Mutations at the interface of a minibinder with phosphopantetheine adenylyltransferase

The starting design is a 90-residue minibinder that rests its first helix and second strand against phosphopantetheine adenylyltransferase from Proteus mirabilis, an enzyme of coenzyme A biosynthesis. All structures and changes in binding described here are computed, not measured.

Target sequence: MKNKAIYPGTFDPITYGHIDILTRAAGMFDTVLLAIAASARKNPMFSLEERVALAKEVTQHLPNVEVVGFCELMANFAKKQQATILIRGVRSVSDFEYEWQLANMNRHFAPDLDSVFLLPSQNLSFVSSSLIKDVARHDGDVSTFLPEVVATAMLQKLGKR

Starting design: MKVYLDIDLIADDEKAKKISKEMLEVLFKNKFNIFFLSRFNSEDEDYYEVNVYMEEKDLEKIEKEYRKIFKKYGVEYEMEAKEDKEGIFR

Along the binder's first helix, D13, A16 and K17 meet target W100, while S20, K21 and L24 meet target F96. Both lysines form salt bridges with target E97, and binder F28 lies against the target loop around R91. The second strand reaches target R24, M28, V116, F117 and L119. Each trial mutates the incumbent, the best binder design so far, and is judged against it.

1. The first trial combines D13E, A16M and F35L. In the first helix, D13 hydrogen-bonds to target W100 and N104, and A16 touches the same tryptophan; F35, in the second strand, contacts target L119. The variant is less likely to bind, by the model, and is dropped. It cannot be placed reliably on the target, so there are no contacts to explain the result.

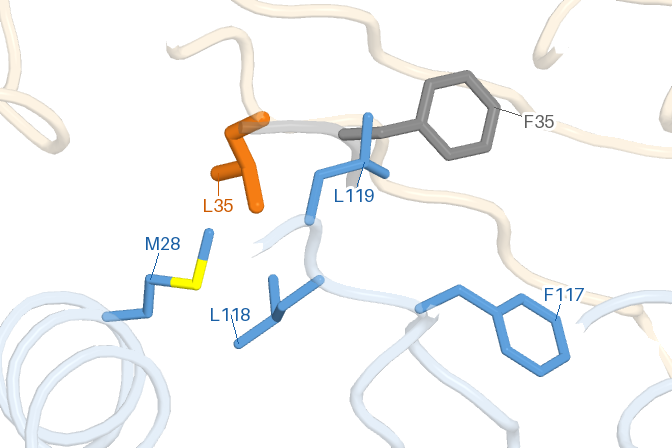
Binder mutation F35L, with the old side chain in gray, the new one in orange, and target M28, F117, L118 and L119 in blue. Throughout, dashed lines are the polar contacts of just the one model drawn; only those that persist from model to model count as bonds in the text.

2. D13Y and K21M replace the helix aspartate bonded to target W100 and N104 and a lysine that touches target V93 and F96 and pairs with E97. Together they are predicted to strengthen binding, and both are kept. Y13 lies against target W100 and N104, still hydrogen-bonding to the former, while M21 covers target V93, F96 and E97 without the salt bridge. Added nonpolar contact along the target helix may help, though the pose also shifts and rearranges the strand contacts.

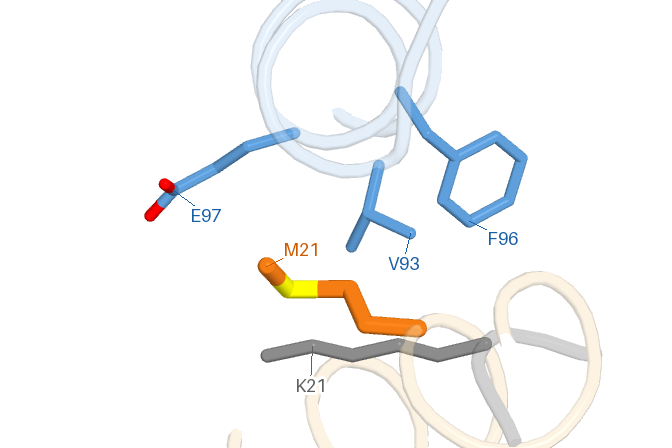
K21M with target V93, F96 and E97.

3. F28W and F89M alter two phenylalanines: F28, late in the first helix, touches target V90 through V93 and L119, and F89, in the C-terminal loop, touches target M28 and F29. The result is expected to be a weaker binder, and the incumbent stands. W28 loses target V90 and V93, and M89 only grazes target M28. The larger indole may fit this site poorly, but its effect is not isolated.

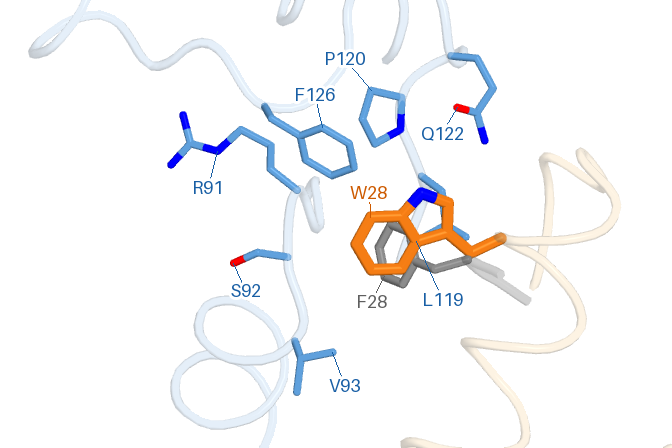
F28W with target R91, S92, V93, L119 and nearby residues.

4. F28Y adds a hydroxyl to the ring beside target V90 through V93, and comes with the loop mutations F40M and R90I. F40 contacts target W100, N104 and R107, and binder R90 hydrogen-bonds to the target backbone from A26 to F29. The set is predicted to weaken binding and is discarded. Y28 gains hydrogen bonds to the backbone of target V90, R91 and S92, but M40 merely brushes target R107 and I90 loses the arginine's bonds. The new bonds may not repay these losses and the cost of removing water from a hydroxyl.

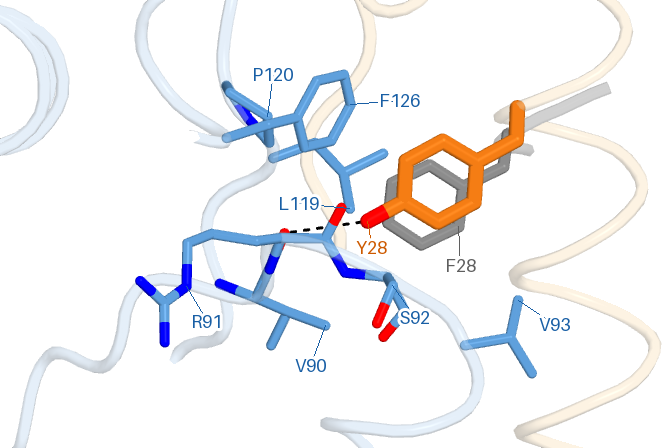
F28Y with target V90 through V93, L119, P120 and F126.

5. E25V changes a helix residue touching target V93, and N33L a loop residue hydrogen-bonded to target R24. By the model, this design is less likely to bind, so neither mutation is kept. V25 preserves its contact, whereas L33 makes only glancing contact with target R24 and L119. A leucine side chain cannot accept a hydrogen bond from arginine, which plausibly accounts for the decline.

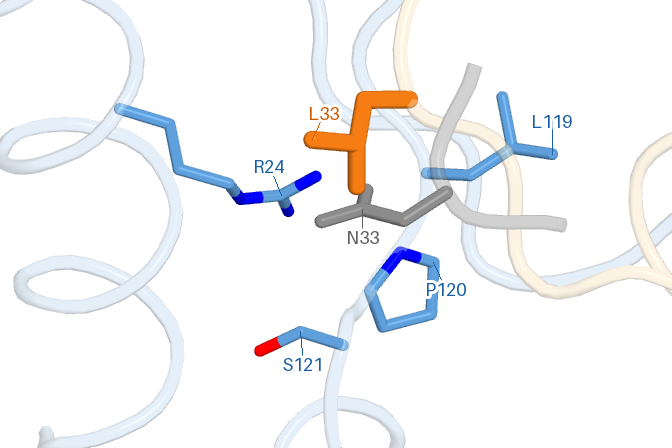
N33L with target R24, L119, P120 and S121.

6. S20M, F36K and K71E are tried together. S20 touches target F96 and W100; F36 touches target F96 and F117 and pairs with the latter's backbone; K71, in the second helix, has no lasting target contact. The variant is expected to be a stronger binder and becomes the incumbent. M20 meets the same aromatic residues, K36 only skims target V116 and F117, and binder F89 gains target V116. Methionine may fill the space beside the rings better than serine, although no single mutation can be credited.

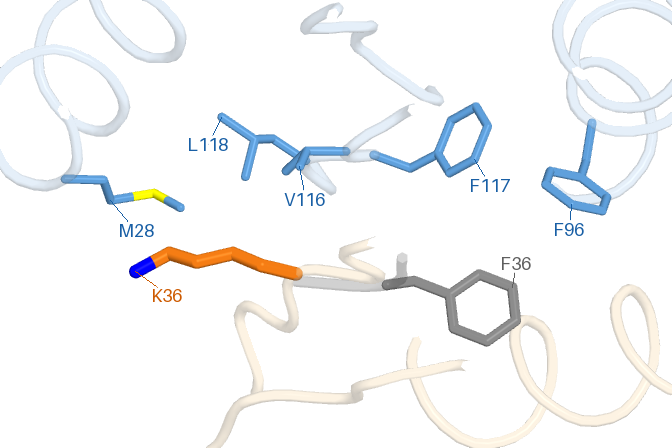
F36K with target M28, F96, V116, F117 and L118.

7. K17E now accompanies F28Y and F40M. K17 forms a salt bridge with target E97 and leans on W100, F28 sits against the target loop around R91, and F40 touches target W100, A103 and F117. The combination is predicted to weaken binding greatly and is rejected. E17 loses the salt bridge, Y28 again bonds to the loop backbone, and M40 retains only target W100 and A103. Since trial 4 shares the other two mutations and suffers less, the charge reversal is the main suspect, though the backgrounds differ.

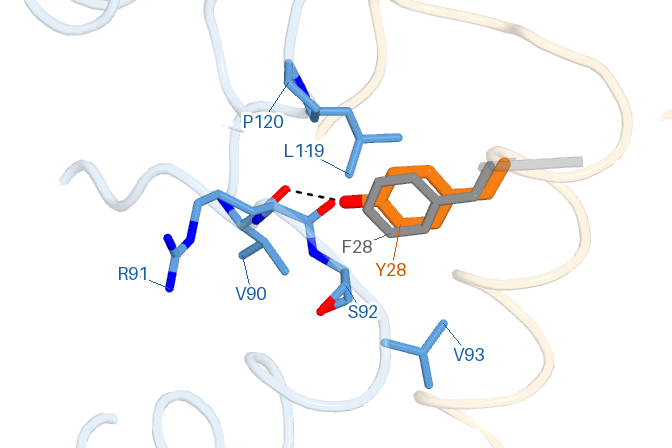
F28Y with target V90 through V93, L119 and P120.

8. F32V, F40K and E45P all fall in binder loops. F32 grazes target Q122, F40 contacts target W100, A103 and F117 and bonds through its backbone to R107, and E45 has no consistent partner. The model finds this design more likely to bind, and all three mutations carry forward. K40 forms a salt bridge with target D114, while V32 and P45 lightly touch target L119 and R107, respectively. Binder N33 gains backbone pairing with target L119 and binder Y48 reaches target R107, though Y13 loses its hydrogen bond. The benefit may come from both the charge pair and the resettled loops.

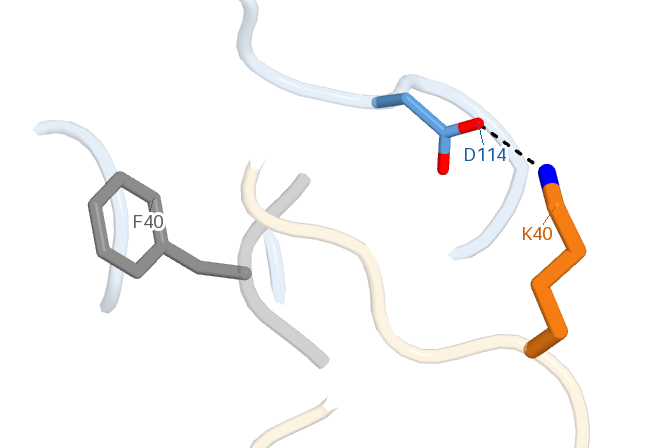
F40K with target D114, the old binder laid onto the new pose.

9. L24Y enlarges a helix residue lying against target F96 and L119, while V32E and K36E introduce acids where V32 brushes target L119 and K36 contacts target D114 and V116. A much weaker binder is expected, and the incumbent remains. Y24 hydrogen-bonds to the backbone of target V90, but binder F28 loses target V90 and R91, suggesting that the tyrosine crowds it. E32 has no steady partner, and E36 loses target D114, possibly through repulsion.

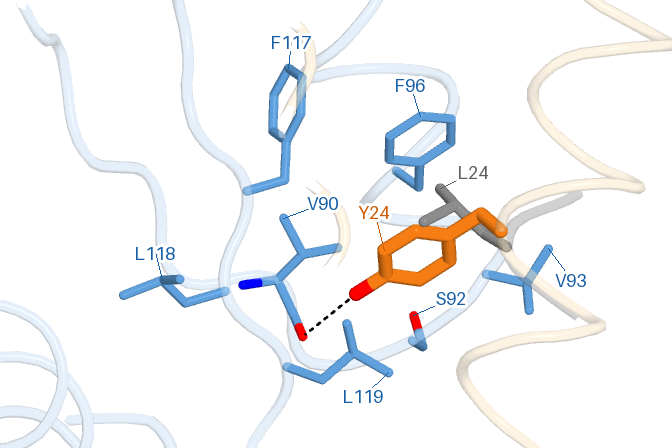
L24Y with target V90, F96, L119 and their neighbors.

10. This trial makes L24M, L27P and F89I. In the helix, L24 touches target F96 and shares target L119 with L27; F89 contacts target M28, F29 and V116. Binding is predicted to weaken, and the mutations are dropped. M24 adds target F117, but P27 leaves the interface, I89 scarcely reaches target M28, and binder F28 again loses target V90 and R91. Proline may distort the helix, although both replacements of L24 coincide with the same disturbance of F28.

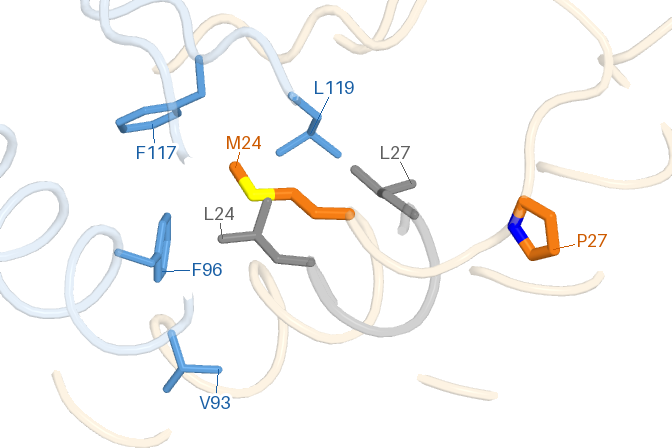
L24M and L27P with target V93, F96, F117 and L119.

11. L27S, V32L and R90K come next. L27 rests on target L119, V32 touches it lightly, and the terminal R90 at this stage only grazes target N3. The variant is less likely to bind, by the model, and is set aside. S27 loses its contact and L32 adds none. K90 gains contacts along target A26 to F29, while binder F89 loses target V116. The lost nonpolar contacts may outweigh what the terminus gains.

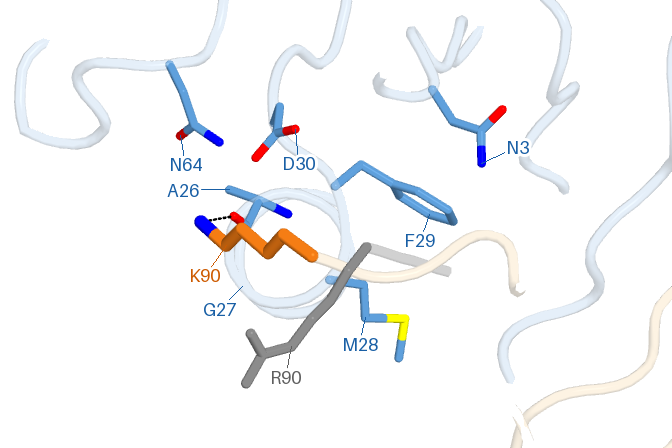
R90K with target N3, A26 through D30 and N64.

12. N33Q and S38N lengthen two polar loop residues. N33 touches target R24 and pairs with the backbone of target L119, and S38 contacts target D114. The pair is predicted to strengthen binding and enters the incumbent. Q33 keeps the backbone pairing, hydrogen-bonds to target R24 and touches S121. N38 itself makes little contact, but neighboring binder R39 leaves the like charge of target R107 and hydrogen-bonds to target D112 and D114. Either group of polar contacts could explain the gain.

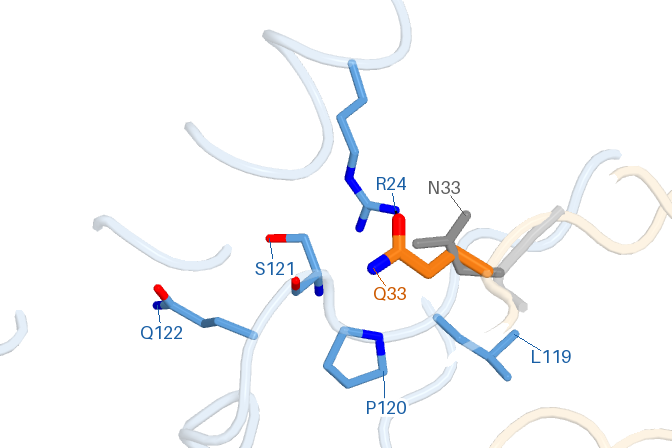
N33Q with target R24 and L119 through Q122.

13. L27E, in the helix, and I88L, in the C-terminal loop, replace residues now in light contact with target L119 and M28, respectively. By the model, the design is far less likely to bind, and it is discarded. Both light contacts persist, but binder Q33 loses its bonds to target R24 and L119, and binder F28 loses target P120. A charge beside the nonpolar target L119 may unsettle this edge of the interface.

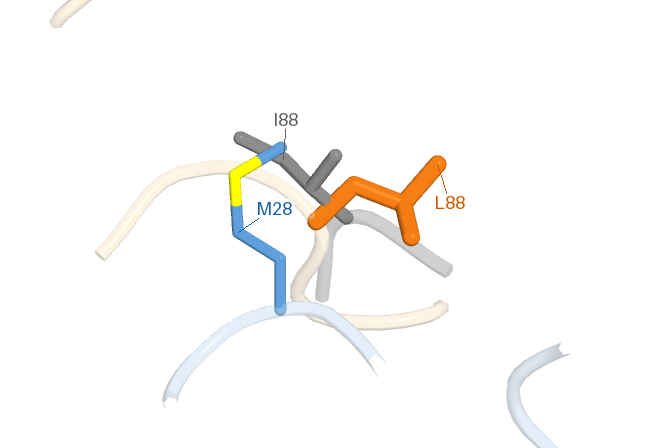
I88L with target M28.

14. I88L is tried again, with N30H. I88 grazes target M28, and N30, at the end of the first helix, makes no stable target contact. Predicted binding is essentially unchanged, and the incumbent is retained. H30 likewise stays clear of the target, and L88 keeps the same faint contact. This tolerance of I88L points to L27E as the probable cause of the loss in trial 13.

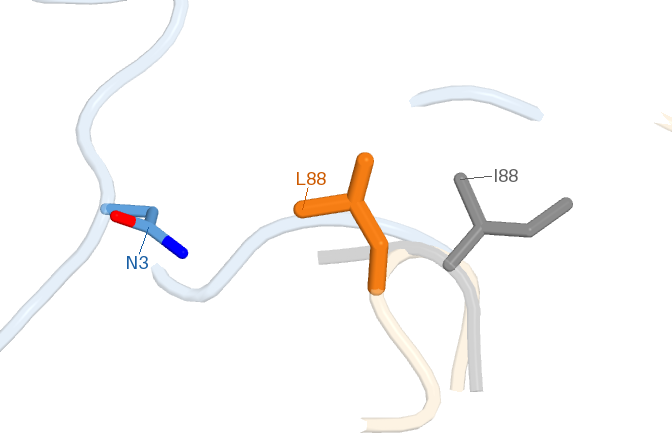
I88L with target N3.

15. I34G and Y48I affect the second and third strands. I34 lies against target M28 and L118, while Y48 touches target W100 and R107 and hydrogen-bonds to N104. This variant is expected to be a weaker binder and is not kept. G34 only skims target F117 through L119, I48 retains just target W100, and binder Q33 and R39 lose hydrogen bonds. Lost side-chain contacts and a more flexible strand are both plausible causes.

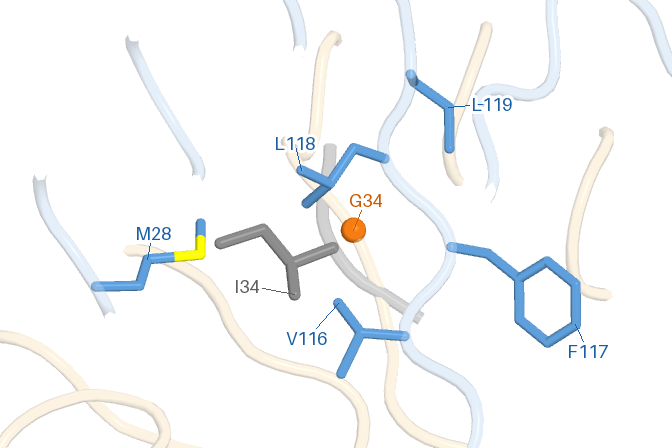
I34G with target M28 and V116 through L119.

16. K17E is combined with I34A and R39Q. K17 pairs with target E97, I34 contacts target M28 and L118, and R39 bonds to the backbone of target D112 and forms a salt bridge with D114. The mutations are predicted to weaken binding sharply and are rejected. E17 faces the like charge of target E97, and A34 makes only faint contacts. Q39 finds hydrogen bonds to target A103 and S115 but loses the salt bridge. As in trial 7, poorer charge matching probably contributes, though K17E is never tested alone.

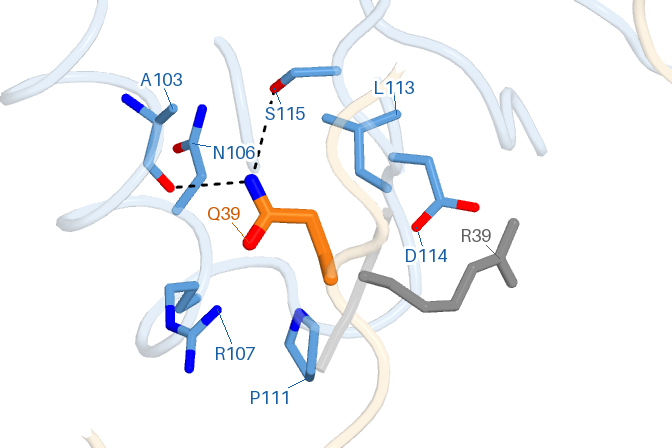
R39Q with target A103, N106, R107, D114, S115 and nearby residues.

The best design is the one from trial 12, carrying D13Y, S20M, K21M, F32V, N33Q, F36K, S38N, F40K, E45P and K71E. It is expected to be a much stronger binder than the starting design, and its interface is predicted with confidence.

Final design: MKVYLDIDLIADYEKAKKIMMEMLEVLFKNKVQIFKLNRKNSEDPDYYEVNVYMEEKDLEKIEKEYRKIFEKYGVEYEMEAKEDKEGIFR

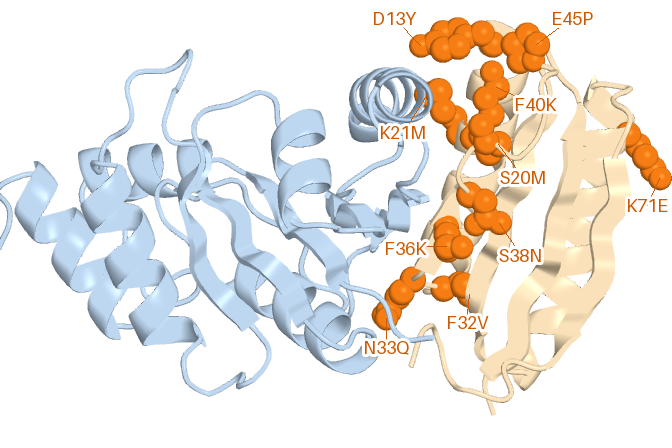
The final complex, with the target in pale blue, the binder in pale orange, and side chains that differ from the start as orange spheres.

The predictions favor a binder that lays a largely nonpolar helix face over target V93, F96, W100 and L119. On the binder, this means tyrosine at 13, methionines at 20 and 21, leucines at 24 and 27, and phenylalanine at 28. Alongside the helix, the backbones of binder residues 33, 35 and 37 pair with target L119, F117 and S115, and the branched side chain of binder I34 covers target M28 and L118.

Around this core, the predictions favor complementary polar groups: binder K17 opposite target E97, binder K36 and R39 near target D114, an amide at binder position 33 for target R24, and binder Y48 for target N104. They disfavor designs with acids at binder positions 17, 27 or 36, larger aromatic side chains at 24 or 28, proline or serine at 27, or a very small residue at 34. Because every trial combines mutations, these preferences remain inferences, firmest where several trials agree.